Single-residue changes in a nanobody designed against a bacterial DUF5615 domain-containing protein

Target sequence: MKIVIDESVSYGLAEILRKAGYVVISIADTSSAGKHDEEIFQTVTENNAILITRDYHFTNPLRFPPDKTGGIIYIRHGNLTSAEEIDLVQKFLSLHSYSGFSRRLVTLYKGRVKIR

Starting nanobody (VHH) sequence: EVQLVESGGGLVQPGGSLRLSCAASGFDSSLKYPIHWVRRAPGKGEELVARLYQSDGETYYADSVKGRFTISADISKNTAYLQMNSLRVEDTAVYYCARYTYYPDGDDYYYQGQHWGQGTLVTVSS

Predicted complex (target, then binder):
């Protein structure tokens, strides 16, 4: 399975996911232009990949329809340390199969997950 | 609560096979939740080896074991298995099974906890 992570998530997450057997595409911050989110989404859809992000913009289904992706995992918590963020993602993947969340919007809260 | 007991470890030569078992017993011992096999080699951290999602039968394998190891379960016996073929020296480790649980409520899933067995030692040497 392929995962796209954008610049909003912790540096160490990519390596942990690679050790877990995922193919990880890390997108560097090219900054500023309003098209950056759309370019990320295009990479996600072209690869049929999972997107993991802290960027709230990706929760807008009119701009970023989850059903064109392997799933969008939005980490909703502004005060997470890098370790806490990694732990949330690892726990989610431990609890939920790909078919259980592919093409859907996942919101990770501390202690719970919403899948729409 | 649930108890997980691993068995089937032992000494085996490279290229050999072993089948590990993870028997669940106690309250809520059903294997309907995801089951994991994790190993800890001497001087190394934990490595997820395999994962089985009982709800849909989806499996996941570490690249180091893909094609050689197979995770399965027999729900009627509340037992999960790890079939290990073509064993290598680097597969030497203590193998643990772990069960993760959650509570679904509509679109929400609440993390409940995880349970680990005591481990079973696998030694691969010539």
């Amino acid at each position: 399975m392929k995962i796209v992570i954008d610049e909003s998530v912790s540096y160490g997450l990519a390596e942990i996911l690679r050790k877990a057997g995922y193919v990880v595409i890390s997108i560097a911050d090219t900054s500023s232009a309003g098209k950056h989110d759309e370019e990320i989404f295009q990479t996600v859809t072209e690869n049929n990949a999972i997107l993991i992000t802290r960027d709230y913009h990706f929760t807008n289904p009119l701009r970023f329809p989850p059903d064109k992706t392997g799933g969008i995992i939005y980490i909703r918590h502004g005060n997470l340390t890098s370790a806490e963020e990694i732990d949330l993602v690892q726990k989610f993947l431990s609890l939920h199969s790909y078919s259980g969340f592919s093409r859907r919007l996942v919101t990770l809260y501390k202690g719970r997950v919403k899948i729409r | 609560e649930v108890q997980l007991v691993e068995s089937g470890g032992g000494l085996v030569q490279p290229g050999g096979s072993l089948r590990l078992s993870c028997a669940a017993s106690g309250f809520d011992s059903s294997l309907k939740y995801p089951i994991h096999w994790v190993r800890r080699a001497p001087g190394k951290g934990e490595e997820l080896v395999a994962r089985l999602y009982q709800s849909d039968g989806e499996t996941y394998y570490a690249d180091s074991v893909k094609g050689r190891f197979t995770i399965s379960a027999d729900i009627s016996k509340n037992t999960a298995y790890l079939q290990m073929n073509s064993l290598r020296v680097e597969d030497t480790a203590v193998y643990y099974c772990a069960r993760y649980t959650y509570y679904p409520d509509g679109d929400d899933y609440y993390y409940q906890g995880q349970h680990w067995g005591q481990g079973t030692l696998v030694t691969v040497s010539s």

The modelled site lies mostly near the target's C-terminus, where a stretch of helix and loop from K91 to G100 adjoins G111 and the strand from R112 to R116. Target residues A20 and G21 also border it. Both chains are numbered sequentially, without an antibody numbering scheme. All structures and binding outcomes here are computed, not measured. Each mutant is compared with the template, meaning the best design up to that point.

The first mutant carries D108->G in the binder's CDR3. The starting design cannot be placed reliably on the target, so the aspartate has no assignable contacts. The predicted consequence is that binding worsens. The mutant's position is also uncertain, leaving no contacts to explain the result, although glycine generally makes a loop more flexible and costlier to order. The starting design remains the template.

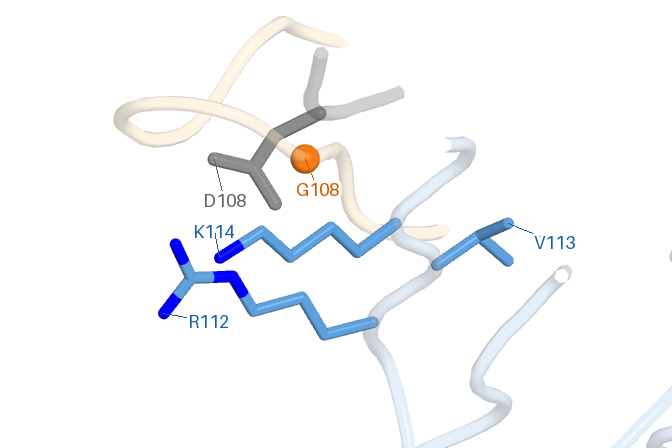
The binder's D108->G change is shown with the old side chain in gray, the new residue in orange, and target residues R112, V113 and K114 in blue. Here and below, any dashes link polar atoms that lie close in one sampled model; the text follows the consensus of the predictions, so the two can differ.

Y102->L replaces an aromatic CDR3 residue, whose contacts are likewise unknown, with a branched aliphatic one. This mutant's engagement with the target likely fades. It has no dependable placement either, so the loss cannot be traced to a particular interaction, and the change is dropped.

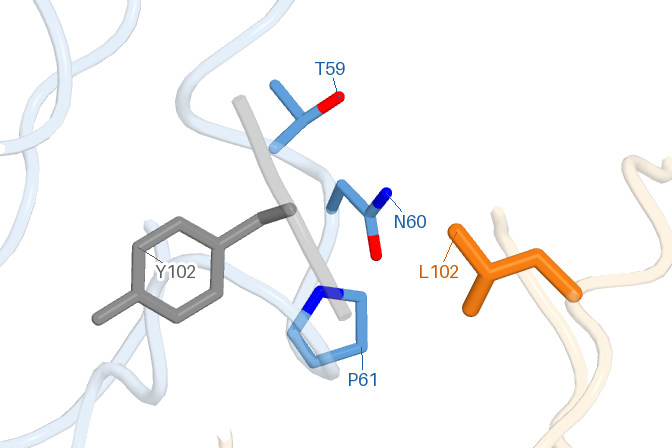
Y102->L is shown near target residues T59, N60 and P61, with the old binder laid onto the new pose.

D108->N exchanges the same unplaced aspartate for a neutral amide of nearly identical shape. In the prediction, this appears to boost binding. The nanobody now takes a defined position, in which its N108 forms a hydrogen bond with target R112. Loss of charge alone is an unlikely explanation, because glycine also removes the charge, so a neutral side chain that still forms hydrogen bonds may be what suits this position. The contact does not show why an amide should outdo an acid beside an arginine. This mutant becomes the template.

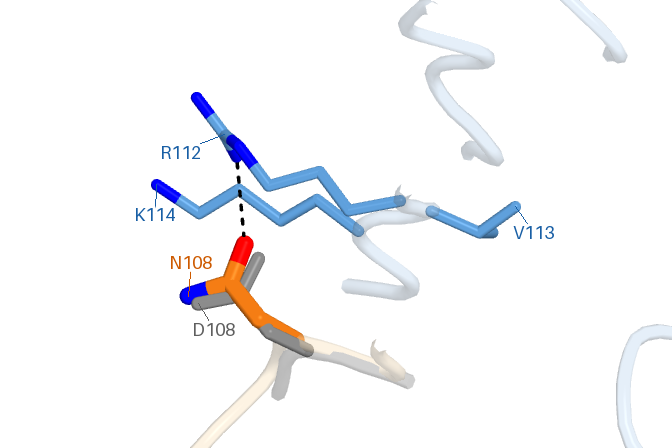
D108->N is shown with target residues R112, V113 and K114.

D107->N makes the same exchange one residue earlier, where the binder's aspartate rests against target K114 and shares a backbone hydrogen bond with target I115. With this change, the binder is expected to bind about as tightly. The backbone bond survives and the contact with K114 is lost, which suggests that the latter contributes little. The template keeps D107.

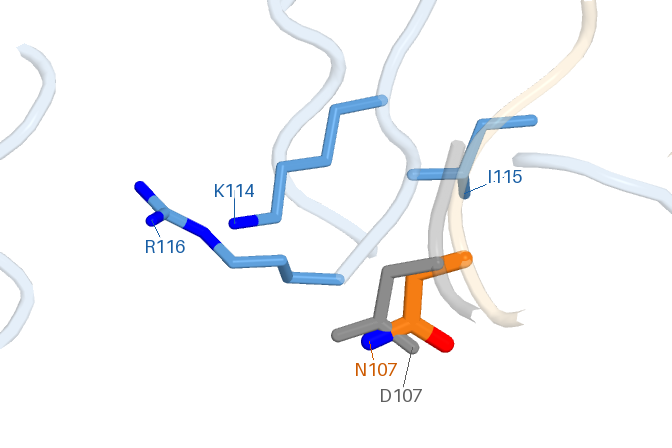
D107->N is shown with target residues K114, I115 and R116.

Y53->H alters a CDR2 tyrosine that hydrogen-bonds to the backbone of target L93 and lies against target L95, H96 and S97. The prediction is that it sharply reduces binding. The complex no longer has a reliable arrangement. Histidine's smaller, more polar ring probably cannot cover this stretch of the target as tyrosine does, and the change is not kept.

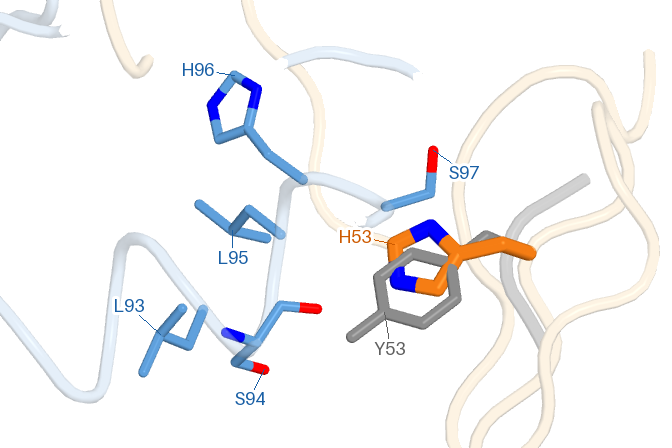
Y53->H is shown with target residues L93 to S97.

Y109->R puts a flexible, positively charged side chain into CDR3. The tyrosine it replaces contacts target H96 and I115, while its backbone hydrogen-bonds to that of target V113. Modelled binding deteriorates greatly, and the mutant cannot be positioned with confidence. Arginine is probably a poor substitute for a ring against the nonpolar I115, and its charge may be unwelcome on a target strand that already carries R112, K114 and R116. The template stands.

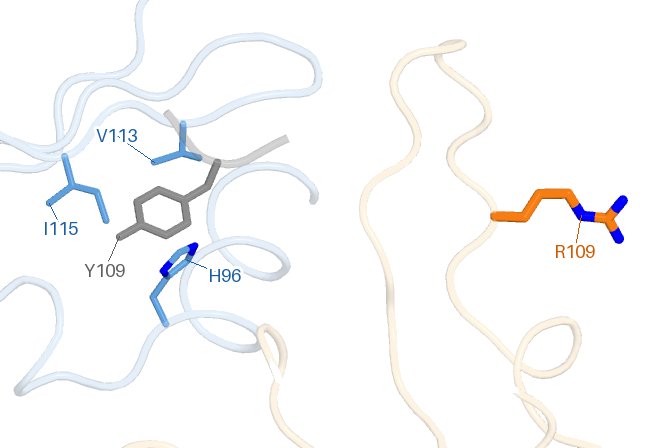
The Y109->R mutant is laid onto the earlier design's pose, with target residues H96, V113 and I115.

P34->A changes a CDR1 proline that sits against target L95. The computed effect is a large improvement in binding. The alanine itself only grazes target S94 and L95. Elsewhere, binder N108 gains packing against target R112, while binder D56 loses a hydrogen bond to target S99 and binder Y111 loses contact with target V113. These shifts do not readily account for so large a gain. One possibility is that removing the proline ring lets CDR1 and its neighbors settle more favorably. The new template carries both P34->A and D108->N.

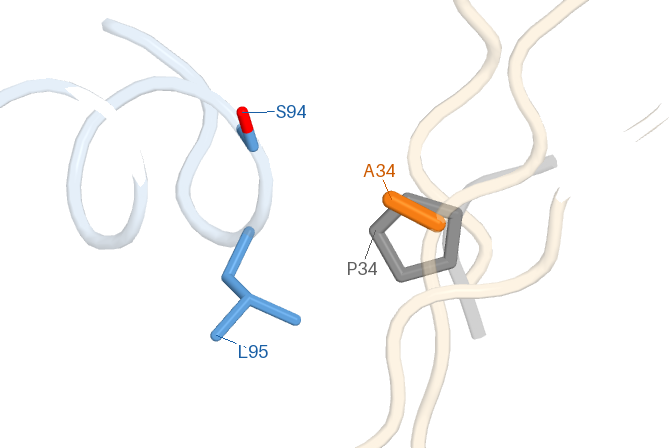
P34->A is shown with target residues S94 and L95.

Y53->F removes only the hydroxyl from the binder tyrosine that bonds to the backbone of target L93 and covers target L95, H96 and S97. Engagement with the target likely remains steady. Phenylalanine retains the packing but gives up the hydrogen bond, and binder D107 also loses its contact with target K114. Taken with the histidine result, this suggests that the six-membered aromatic ring matters more than the hydroxyl. The template retains tyrosine.

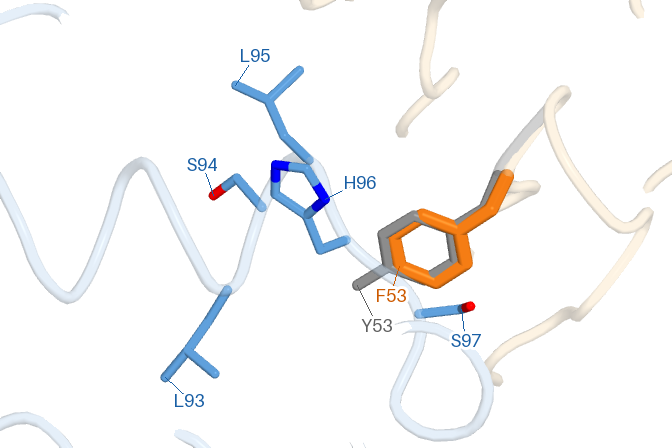
Y53->F is shown with target residues L93 to S97.

E58->H replaces a CDR2 glutamate that touches target S97 and hydrogen-bonds to the backbone of target Y98 and S99, as well as to the S99 side chain. As modelled, the change appears to compromise binding. Histidine keeps only a hydrogen bond to S99, and a new bond from binder D56 to that serine does not make up the difference. A carboxylate can accept hydrogen bonds from neighboring backbone amides at once, an arrangement that histidine probably cannot reproduce. E58 stays in the template.

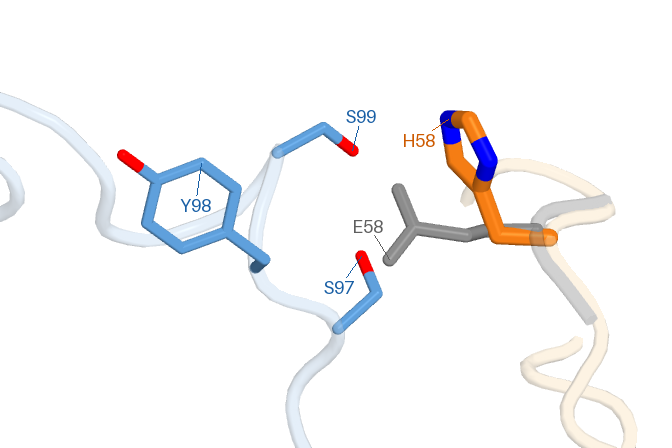
E58->H is shown with target residues S97, Y98 and S99.

D107->N is now tested in the template that contains A34. Binder D107 still lies against target K114 and pairs with the backbone of target I115. The mutant is expected to hold the target about as tightly as the template does. As before, only the backbone hydrogen bond remains, so the negative charge seems dispensable in this background too. The change is not carried forward.

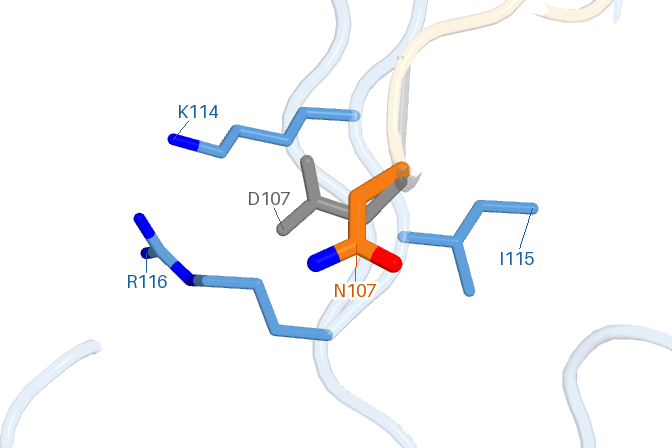
D107->N is shown beside target residues K114, I115 and R116.

Y53->R places a long cationic side chain where the binder's tyrosine meets the target's L93 backbone and residues L95 to S97. Predicted binding is greatly reduced, and no trustworthy arrangement of the complex emerges. Although arginine ends in a flat group, that group is charged and strongly hydrated, and it probably cannot replace the close packing of an aromatic ring. The template is unchanged.

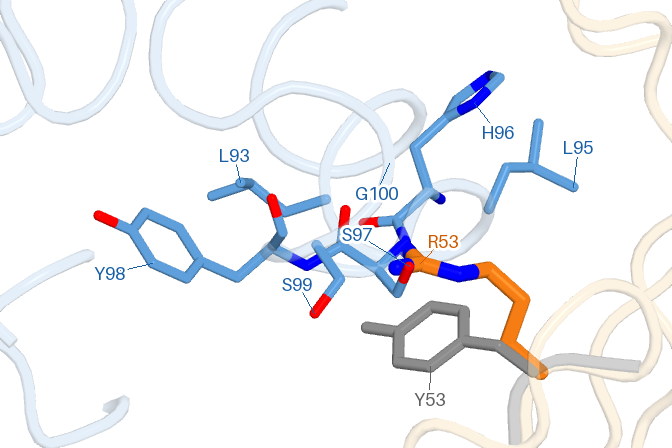
The Y53->R mutant is laid onto the earlier design's pose, with target residues L93 and L95 to G100.

Y109->F removes the hydroxyl from a binder tyrosine that, in this template, contacts target H96, V113 and I115 and forms a backbone hydrogen bond with V113. Computed binding remains comparable. Phenylalanine preserves all of these interactions. Set against the arginine mutant, this points to the ring as the useful part of the side chain on this largely nonpolar patch. The template keeps Y109.

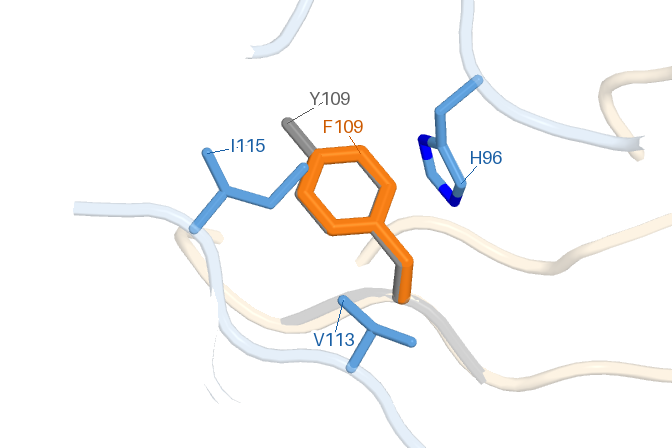
Y109->F is shown with target residues H96, V113 and I115.

Y102->A cuts a CDR3 side chain that rests on target L95 and H96 down to a methyl group. The predicted consequence is that binding improves. Alanine still contacts target L95, binder K32 now packs against target L95 and H96, and binder A34 closes in on L95. In exchange, binder Y100 and Y111 lose contact with target L95, and binder Y109 stops packing against target V113.

The small side chain may make room for CDR1 to approach the target. Leucine at this position was unfavorable, but it is bulkier than alanine and was tested in the starting design, so the two results are not directly comparable. Y102->A joins P34->A and D108->N in the template.

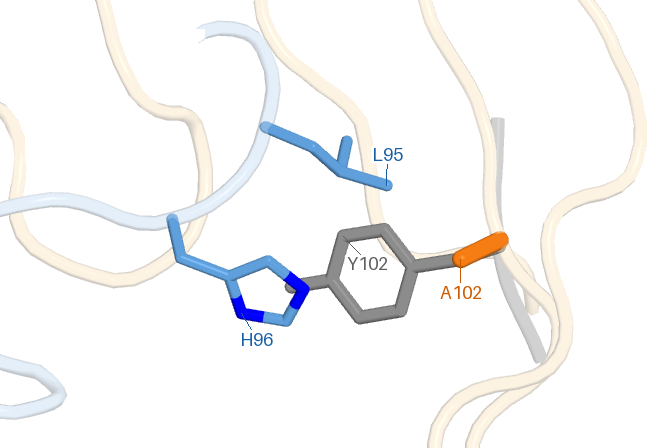
Y102->A is shown with target residues L95 and H96.

D107->L introduces a nonpolar side chain in place of the binder aspartate that touches target K114 and bonds through its backbone to target I115. The binder is expected to bind roughly as tightly as before. Leucine maintains both interactions, plausibly by lying along the aliphatic part of the lysine. Tolerance of an acid, an amide and a hydrocarbon suggests that this position works mainly through its backbone. The template stays as it is.

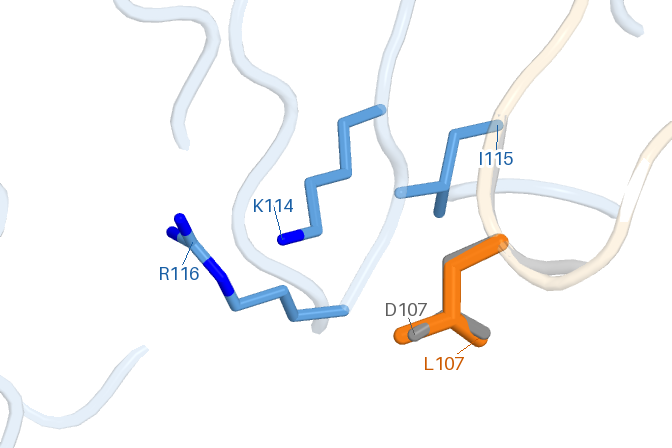
D107->L is shown with target residues K114, I115 and R116.

Y53->D substitutes a short acid for the binder tyrosine that spans target L95 to S97 and bonds to the target L93 backbone. The prediction is a steep reduction in binding. The nanobody is modelled in a different orientation, with its D53 forming salt bridges to target K114 and R116. These ion pairs belong to a rearranged interface and apparently do not compensate for losing the one the aromatic ring supported. The change is discarded.

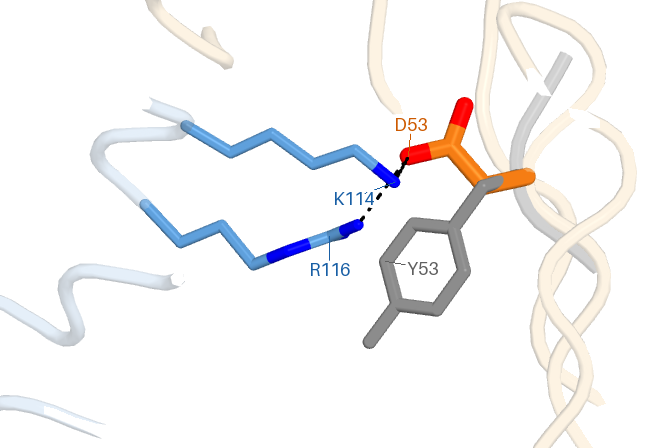
Y53->D is shown with target residues K114 and R116, with the old binder laid onto the new pose.

Y53->K puts a flexible amine in place of the same tyrosine, which contacts target L93, L95, H96 and S97. Modelled binding deteriorates severely, and the binder's location on the target becomes uncertain. Side chains of either charge fare badly here, so the missing ring is a likelier cause than the sign of the charge. The template retains Y53.

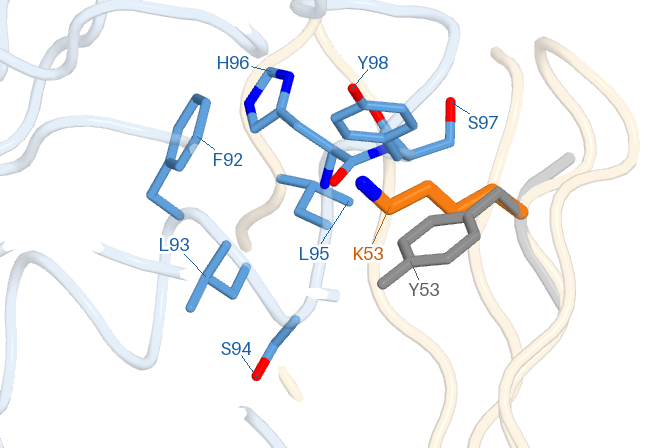
The Y53->K mutant is laid onto the earlier design's pose, with target residues F92 to Y98.

Y111->F removes the hydroxyl from a CDR3 tyrosine that leans on target K91 and shares a backbone hydrogen bond with target G111. The computed result is that binding worsens greatly, with no reliable placement for the mutant. The contacts do not explain this, since phenylalanine could in principle make both. The tolerance for phenylalanine at binder positions 53 and 109 does not extend to this one, and the template keeps Y111.

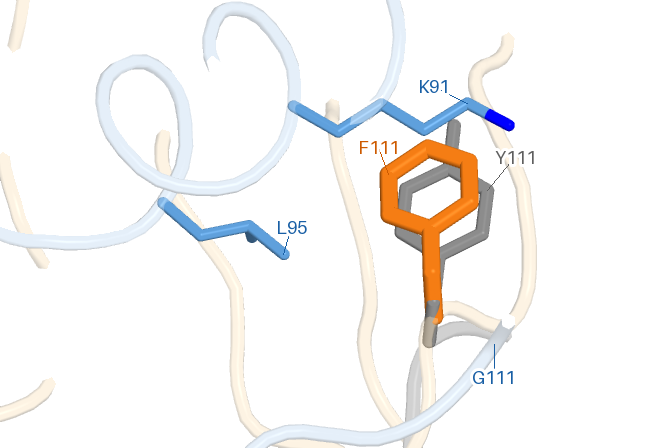
Y111->F is shown with target residues K91, L95 and G111.

D107->N recurs in the template that includes A102, where the aspartate again touches target K114 and pairs with the target I115 backbone. Engagement with the target likely stays about level. Asparagine holds the backbone hydrogen bond and loses the lysine contact, as it does in both earlier backgrounds. The change is not adopted.

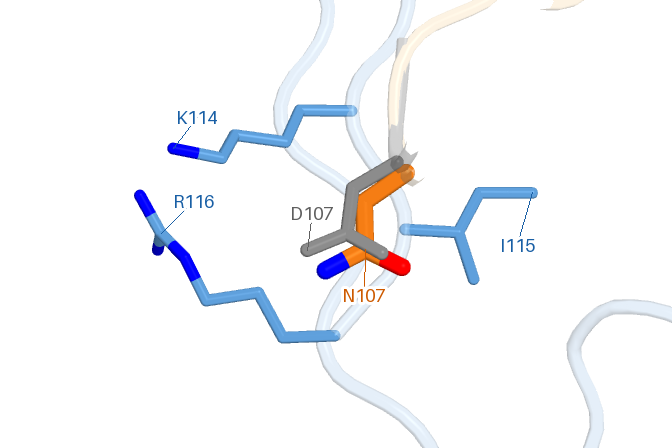
D107->N is shown alongside target residues K114, I115 and R116.

The best design overall combines P34->A, Y102->A and D108->N. It is predicted to bind far better than the starting nanobody, and its interface is modelled with confidence.

Final nanobody sequence: EVQLVESGGGLVQPGGSLRLSCAASGFDSSLKYAIHWVRRAPGKGEELVARLYQSDGETYYADSVKGRFTISADISKNTAYLQMNSLRVEDTAVYYCARYTAYPDGDNYYYQGQHWGQGTLVTVSS

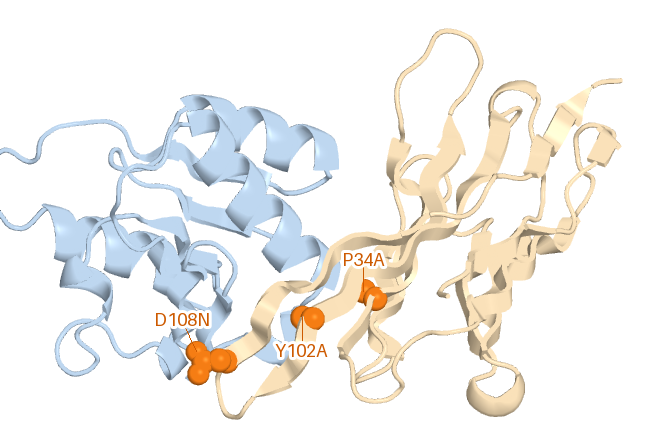
The whole final complex is shown with the target in pale blue, the binder in pale orange, and the side chains that differ from the start as orange spheres.

The predictions favor a binder that covers target residues L93 to S99 while running CDR3 along the target's terminal strand. On the first surface, binder position 53 calls for tyrosine or phenylalanine against target L95, H96 and S97, and position 58 favors glutamate over histidine for bonding to the backbone of target Y98 and S99. Alanine is preferred to the original residues at binder positions 34 and 102, where it packs around target L95 together with binder K32. Binder H36, R51, D56, Y60, Y100 and Y110 also contact the target in the final model, but like K32 they are not varied, so their preferences are unknown.

Along the strand, binder positions 107, 109 and 111 form backbone hydrogen bonds with target I115, V113 and G111, respectively. The predictions accept aspartate, asparagine or leucine at 107, and they favor asparagine at 108 facing target R112, tyrosine or phenylalanine at 109, and tyrosine at 111. They weigh most heavily against histidine or a charged residue at binder position 53, arginine at 109 and phenylalanine at 111. Glycine at 108 and leucine at 102 are also disfavored, though both are tested only in the starting design.